# Mutating a nanobody against a Caldilineaceae glutaredoxin family protein

The target, a glutaredoxin family protein from unclassified Caldilineaceae: MSGNMQVVLFTKTNCQLCDAIKYELLDLQAEYAFEIHEEFVETDSNAQEDEQPGVPRVHFERDGRVILCLDYPVKQVELRRAVRAEMKDRSGRQP

The starting binder, a 113-residue nanobody (VHH): EVQLVESGGGVVQPGGSLRLSCVASRINVRNHAMAWYRQTPGNQRDWLATIYSSGSIDYADSVKGRFTVSRDNAKNTVYLQMNSLRPEDTALYYCRDKLYQYWGQGTLVTVSS

Predicted structure:
Amino acid sequence: MSGNMQVVLFTKTNCQLCDAIKYELLDLQAEYAFEIHEEFVETDSNAQEDEQPGVPRVHFERDGRVILCLDYPVKQVELRRAVRAEMKDRSGRQP
Amino acid sequence: EVQLVESGGGVVQPGGSLRLSCVASRINVRNHAMAWYRQTPGNQRDWLATIYSSGSIDYADSVKGRFTVSRDNAKNTVYLQMNSLRPEDTALYYCRDKLYQYWGQGTLVTVSS
């Protein structure tokens, strides 16, 4: 089944780059059907520092499978191109 | 270090129910997307469901209506309630955190008469 695209944005508070990517995703959501999930990074307890992912980071997922991962530093142009490629012709796939 | 421990697997008859648990350490399940997968021999792990930090839940079509994900933030635990079990649900079940991408060890579910 063609499942809905789930876009997971790994983010943190007080992060201008993260906010810029969030706003770009919101703009794209006006044009394409997908859900956005913000997941805030937590740097607590005894997690090793080298295991902490950089933010912003974006996963495009369908049916639980990551089909594209954009790591820090995420480029807005690359984000737009990736979304358009994955959601290229939603209306054209209908009879 | 982050650890995820699944439990609650066992042998159950078709039509039965089972609840799996995934206890996390060093991360808060409240703040992280957590997902359930399963794997049969010779196959890739199949995604079953994701519960996001917001509380939104996404289910695979194959289990929608039969499986339910929940979490108990006080116990730092994510659950998978499996109802109306079928022989094809026989698999090793894993939980995973989506942020750090750790896997648990898995818990075996066997649906057989």

Numbering runs sequentially along each chain and follows no antibody scheme. The site combines acidic and nonpolar surface on the target's strands and nearby loops. At the start, the binder's CDR1 and CDR2 loops meet the strand carrying target His37, Glu38 and Glu39, while CDR3 reaches target Phe10, Val41, Pro53 and Glu61. Binder framework residues Tyr37 and Trp47 sit against the loop containing target Gly64.

All structures and binding effects here come from computation, with no experimental measurement. Each mutant is made from the running best and compared with it.

## 1. A33D + S56A

Binder Ala33, in CDR1, rests against target Glu39 and hydrogen-bonds to it through the backbone. Ser56, in CDR2, grazes target His37.

Here's my read on A33D + S56A: probably a large loss in predicted affinity. No reliable bound pose emerges. Placing an aspartate beside a glutamate plausibly causes repulsion, though the two mutations cannot be separated. The starting design remains the running best.

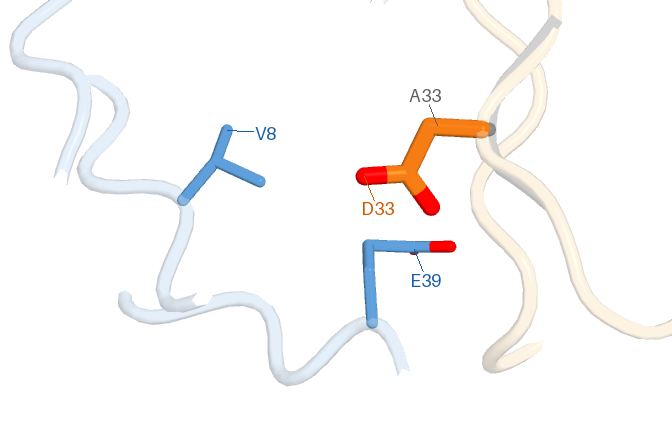
A33D is laid onto the earlier pose beside target Val8 and Glu39, with the old side chain gray, the new one orange and target residues blue. Only one of the repeated predictions is pictured each time, with dashes for its possible hydrogen bonds; the text counts only contacts that most of the models share.

## 2. R26Q + Y100V

Arg26, in CDR1, lies against target Asn46, and Tyr100, in CDR3, against target Pro53.

Model output for R26Q + Y100V: severely impaired binding, so the pair is dropped. The binder cannot be placed with confidence. Aromatic rings stack well on proline, and a short valine may fail to replace that surface. Losing a positive charge near an acidic site could also matter.

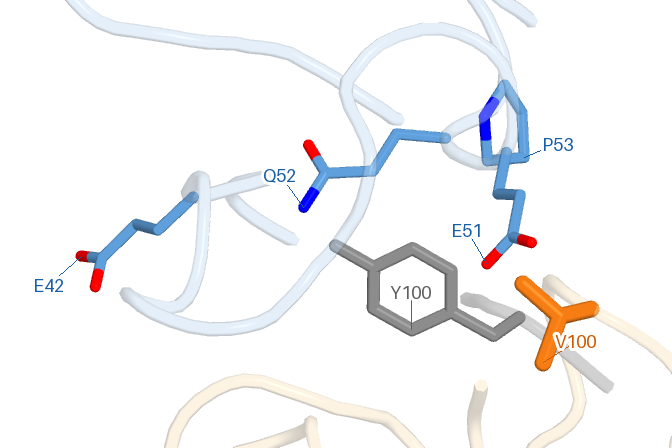
Y100V is shown with target Glu42, Glu51, Gln52 and Pro53.

## 3. N31G + Y52P

Asn31, in CDR1, brushes target Glu39 and Phe40. Tyr52, in CDR2, leans on target His37.

Summary for N31G + Y52P: a large predicted setback, and neither mutation is kept. There is no dependable pose to inspect. Proline removes the aromatic ring and constrains the backbone, while glycine loosens it, so either could disturb a binding loop.

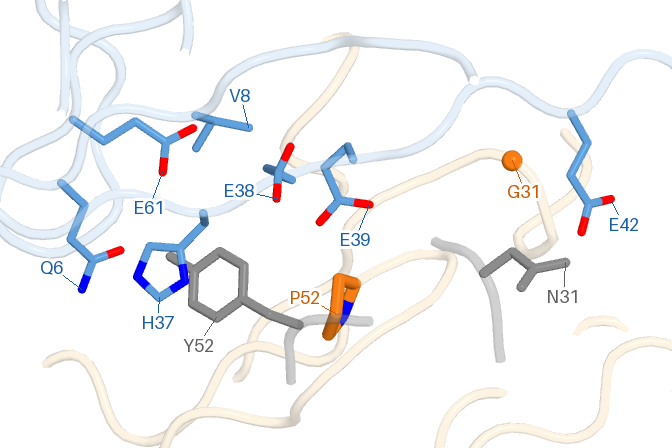
Y52P and N31G appear with target residues including His37, Glu39 and Glu42.

## 4. A33D + I57L

Binder Ala33 makes its backbone hydrogen bond to target Glu39, whereas Ile57, in CDR2, has no lasting contact with the target.

A33D + I57L leaves the nanobody a much weaker binder in the model, and it is set aside. Again no convincing pose forms. A33D has now fared badly with two different partners, which strengthens the suspicion of charge repulsion.

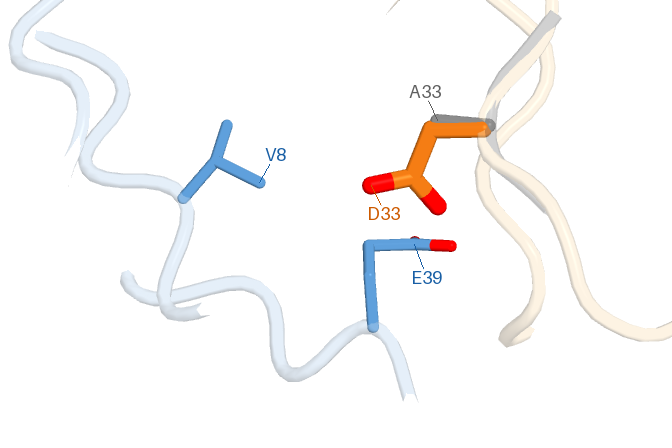
A33D is overlaid on the earlier pose near target Val8 and Glu39.

## 5. A33K + L99I

Binder Ala33 adjoins target Glu39. Leu99, in CDR3, nestles against target Phe10, Val41 and Pro53, and its backbone hydrogen-bonds to target Arg57.

My read on A33K + L99I: probably a large drop in predicted affinity, so the starting design stays. The bound arrangement is uncertain. Offering target Glu39 an opposite charge is apparently not enough: lysine may fit poorly, or the branching of isoleucine may upset CDR3 packing.

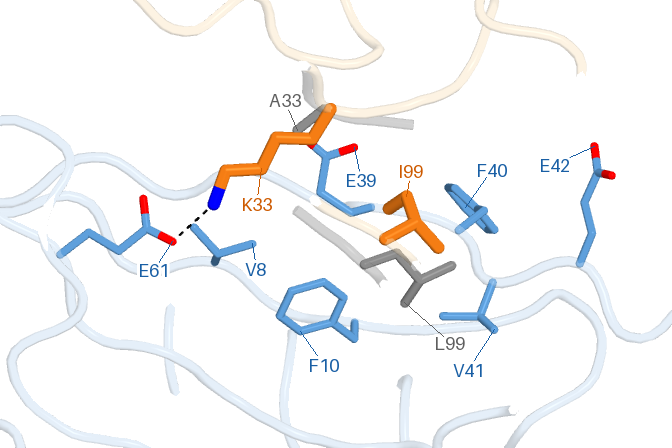
L99I and A33K are drawn with target residues including Phe10, Glu39 and Val41.

## 6. N28Q + D58N

Asn28, in CDR1, lightly touches target Asp44, and Asp58, in CDR2, just reaches target Gln6.

Model output for N28Q + D58N: improved binding, and both mutations enter the running best. Binder Gln28 still only grazes target Asp44, but binder Asn58 hydrogen-bonds to target Gln6. That bond and the removal of a negative charge are plausible reasons, although D58N is not tested alone.

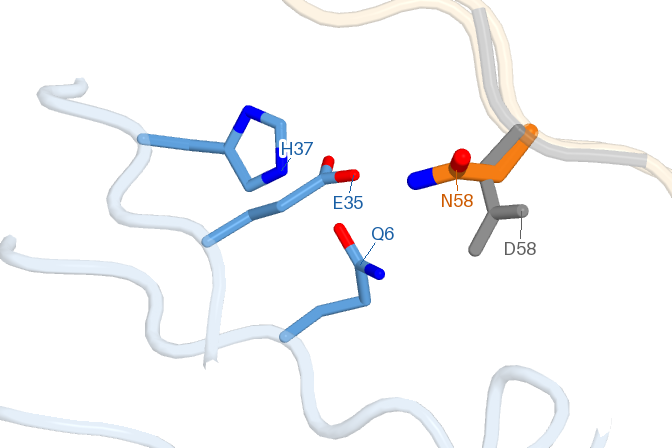
D58N is shown with target Gln6, Glu35 and His37.

## 7. Y52F + L99Y

Binder Tyr52 contacts target His37, while binder Leu99 covers target Phe10, Val41 and Pro53.

Summary for Y52F + L99Y: a predicted setback, and the pair is discarded. Binder Phe52 keeps the histidine contact. Binder Tyr99 keeps leucine's partners, adds target Gln52, and hydrogen-bonds to the backbone of target Pro53 and, through its own backbone, to target Arg57. These richer contacts do not explain the loss.

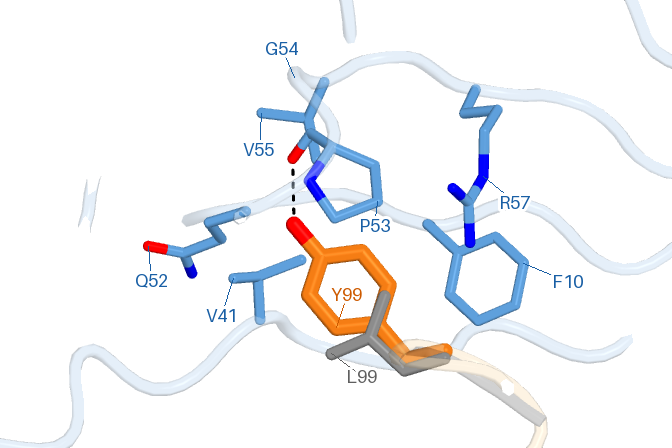
L99Y appears with target residues including Phe10, Val41, Gln52, Pro53 and Arg57.

## 8. Q101G + Y102V

In CDR3, Gln101 skims target His59, and Tyr102 has no persistent partner on the target.

Q101G + Y102V leaves the nanobody about as good a binder in the model, and the running best is unchanged. Neither new residue holds a target contact, though binder Lys98 now presses against target Glu61. The old side chains probably contribute little in this pose.

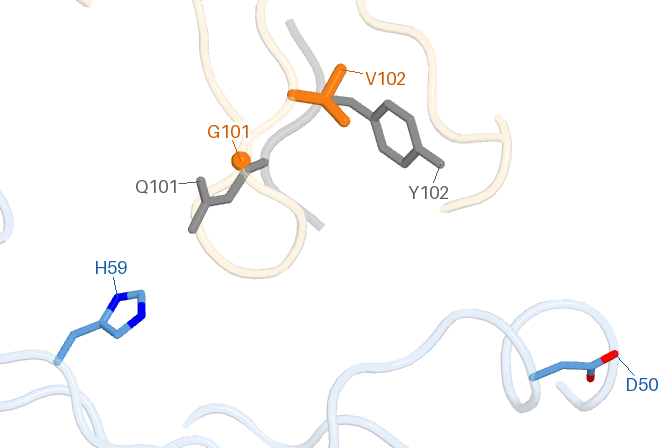
Q101G and Y102V are shown with target Asp50 and His59.

## 9. I27V + A33E

In CDR1, Ile27 rests on target Asp44, and Ala33 on target Glu39.

Here's my read on I27V + A33E: probably a large loss in predicted affinity, so neither is retained. Binder Val27 loses touch with the target. Binder Glu33 preserves the backbone hydrogen bond but brings its charge close to target Glu39 and Glu61. Repulsion likely contributes, despite a new hydrogen bond from binder Tyr52 to target Glu61.

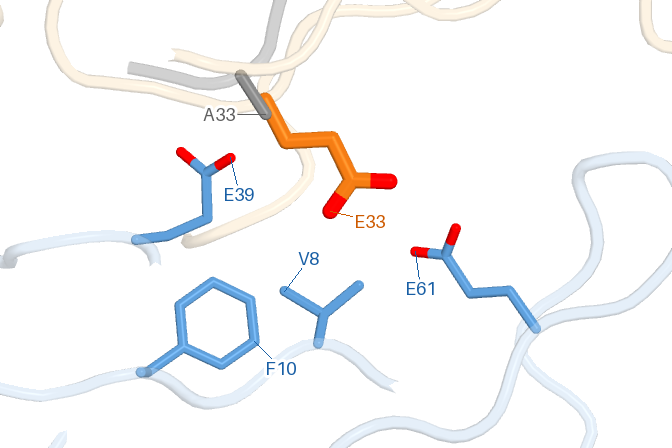
A33E is drawn with target Val8, Phe10, Glu39 and Glu61.

## 10. I27T + N31F

In the running best, binder Ile27 lies against target Asp44, and binder Asn31 touches and hydrogen-bonds to target Glu42.

Model output for I27T + N31F: impaired binding, and the mutant is dropped. Binder Thr27 hydrogen-bonds to target Asp44, and binder Phe31 settles on target Thr43. The bond to target Glu42 disappears, as does that between binder Asn58 and target Gln6. These polar losses may outweigh the gains.

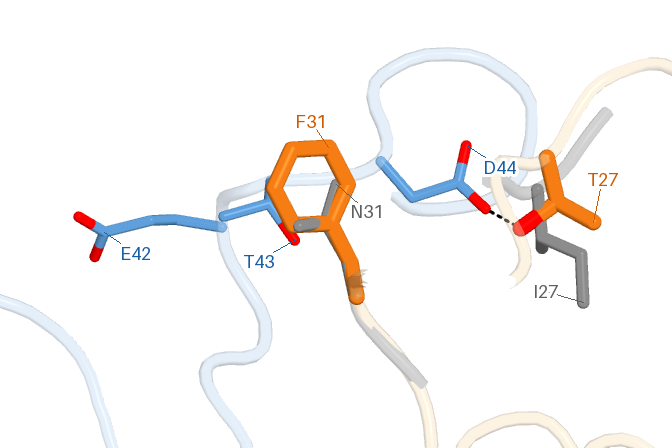
N31F and I27T appear with target Glu42, Thr43 and Asp44.

## 11. N31H + Y52Q

Binder Asn31 bonds to target Glu42, and binder Tyr52 sits against target His37.

Summary for N31H + Y52Q: a large predicted setback, so the running best stands. No trustworthy pose results. Glutamine can form hydrogen bonds but lacks tyrosine's flat ring, which may matter here, though the histidine could share the blame.

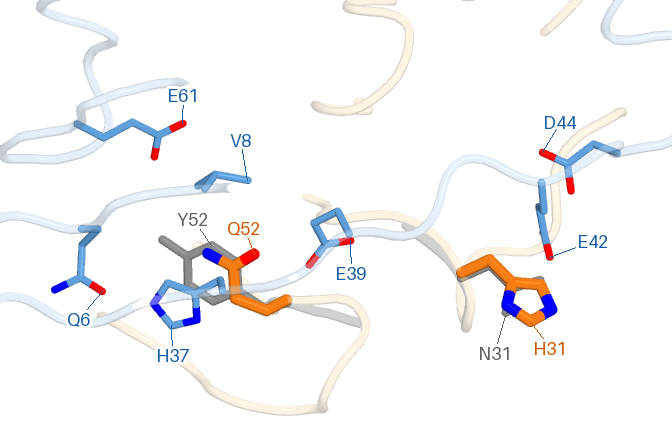
Y52Q and N31H are laid onto the earlier pose near target residues including His37, Glu42 and Glu61.

## 12. I27L + Y102R

Binder Ile27 contacts target Asp44, while binder Tyr102 has no stable target contact.

I27L + Y102R leaves predicted binding about equally good, and the pair is not carried forward. Binder Arg102 forms a salt bridge with target Glu51, while binder Leu27 only brushes target Asp44. The effects may cancel, or both may be small, since a salt bridge must repay the cost of pulling its charges from water.

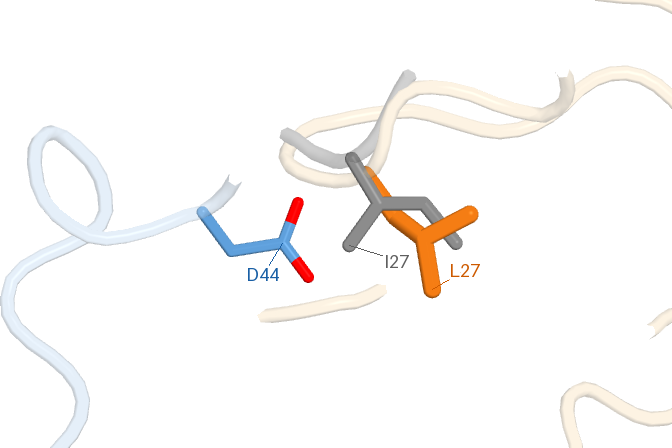
I27L is shown with target Asp44.

## 13. Y52R + Y100F

Binder Tyr52 rests on target His37, and binder Tyr100 now lies against target Gln52.

My read on Y52R + Y100F: probably a steep fall in predicted affinity, and both are rejected. The model finds no convincing placement. A flexible, charged arginine may substitute poorly for the ring at position 52, and the missing hydroxyl at position 100 could add to the cost.

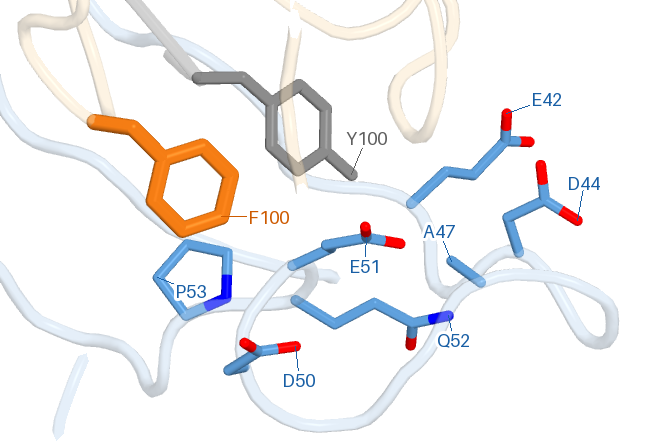
Y100F is drawn with target residues including Asp44, Gln52 and Pro53.

## 14. A33M + L99R

Binder Ala33 bonds through its backbone to target Glu39, and binder Leu99 lies on target Phe10, Val41 and Pro53.

Model output for A33M + L99R: improved binding, making this the running best. Binder Met33 loses the backbone bond but packs against target Val8, Phe10 and Glu39. Binder Arg99 makes only glancing contacts, including with target Glu39 and Asp44. Binder Tyr52 gains a hydrogen bond to target Glu61, while binder His32 and Asn58 lose theirs to target Asp44 and Gln6, respectively. Nonpolar packing by methionine, positive charge near the acids, or both may account for the gain.

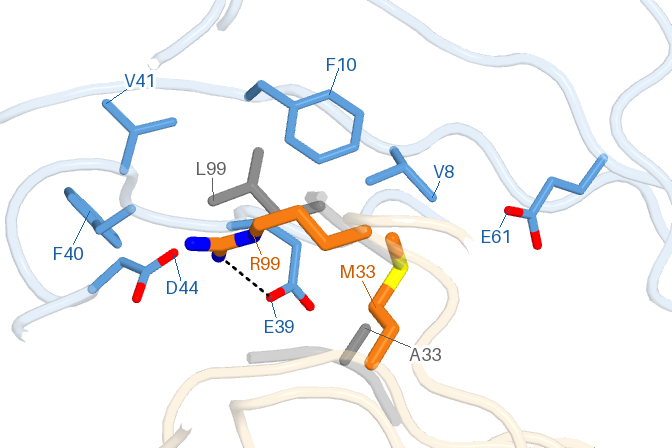
L99R and A33M appear with target residues including Val8, Phe10, Glu39 and Asp44.

## 15. M33A + S54G

Binder Met33 touches target Val8, Phe10 and Glu39. Ser54, in CDR2, makes no sustained target contact.

Summary for M33A + S54G: a predicted improvement, and the new running best. Binder Ala33 recovers its backbone bond to target Glu39, binder His32 bonds to target Asp44 again, and binder Tyr52 reaches target Gln6. In exchange, binder Ser53 loses its bonds to target Glu39, and binder Lys98 its salt bridge with target Glu61.

Binder Arg99 now forms salt bridges with target Glu39, Asp44 and Glu49. The smaller alanine may let it settle, or binder Gly54, which has no steady contact itself, may help CDR2 adjust.

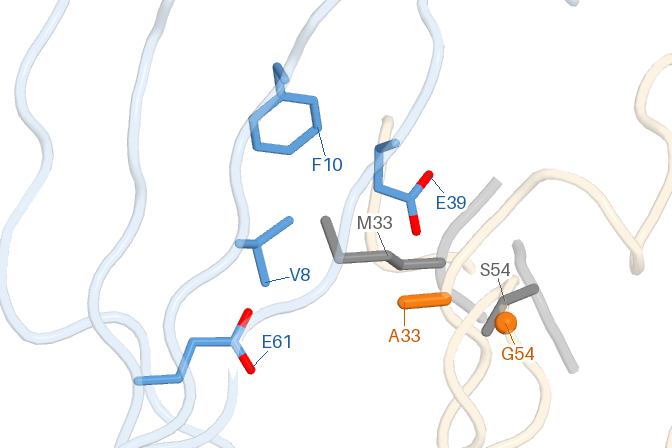
M33A and S54G are shown with target Val8, Phe10, Glu39 and Glu61.

## 16. Y52F + Y100S

Binder Tyr52 lies against target Gln6, Val8 and His37 and hydrogen-bonds to target Glu61. Binder Tyr100 contacts target Asp44, Gln48, Glu49 and Gln52, hydrogen-bonding to the acids.

Y52F + Y100S leaves the nanobody a much weaker binder in the model, so it is not kept. The pose shifts. Binder Phe52 retains only target Val8 and His37, binder Ser100 has no lasting contact, and binder Tyr102 loses its hold on target Gln48. Binder Ser53 and Lys98 recover their earlier bonds, apparently too little to replace what the tyrosines supply.

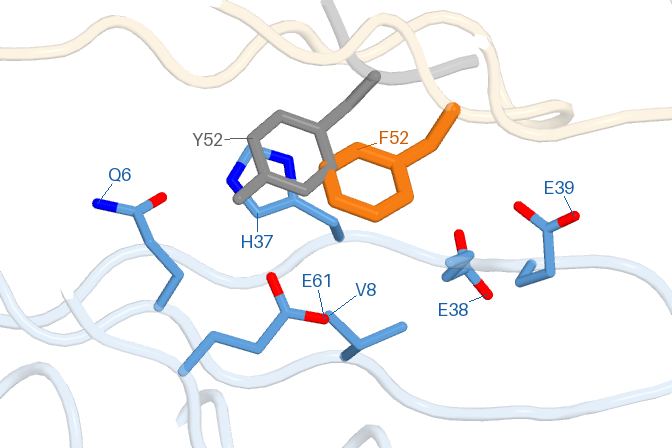
Y52F is drawn with target residues including Gln6, Val8, His37 and Glu61.

## The final design and what the target wants

The overall best is mutant 15, which carries N28Q + S54G + D58N + L99R. It has a confidently modelled interface and is predicted to bind far better than the starting design.

Its sequence: EVQLVESGGGVVQPGGSLRLSCVASRIQVRNHAMAWYRQTPGNQRDWLATIYSGGSINYADSVKGRFTVSRDNAKNTVYLQMNSLRPEDTALYYCRDKRYQYWGQGTLVTVSS

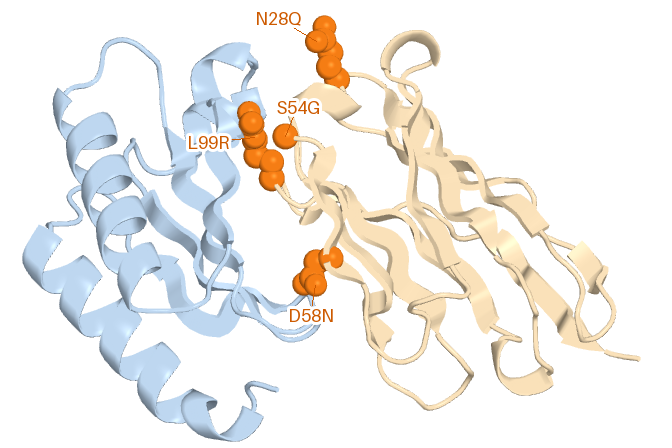
The final complex shows the target in pale blue, the binder in pale orange and the side chains that differ from the start as orange spheres.

The predictions favor a binder that meets the target's acids with positive charge and hydrogen-bond donors in particular places. In CDR3, that means arginine at 99, facing target Glu39, Asp44 and Glu49, and tyrosine at 100, reaching target Asp44 and Glu49. In CDR2, they favor tyrosine at 52, with its ring by target Val8 and His37 and its hydroxyl toward target Glu61. Every mutant replacing either tyrosine fares worse, although mutations always come in pairs, so individual credit remains an inference.

At binder position 33, the predictions favor an uncharged side chain: alanine allows the backbone bond to target Glu39, and methionine is tolerated alongside binder Arg99. A neutral amide at binder position 58 appears to suit target Gln6, while binder His32 holds target Asp44 and framework Tyr37 and Trp47 hold the loop at target Gly64. The changes to avoid, by these predictions, are a charge of either sign at binder position 33 and the loss of binder Tyr52 or Tyr100.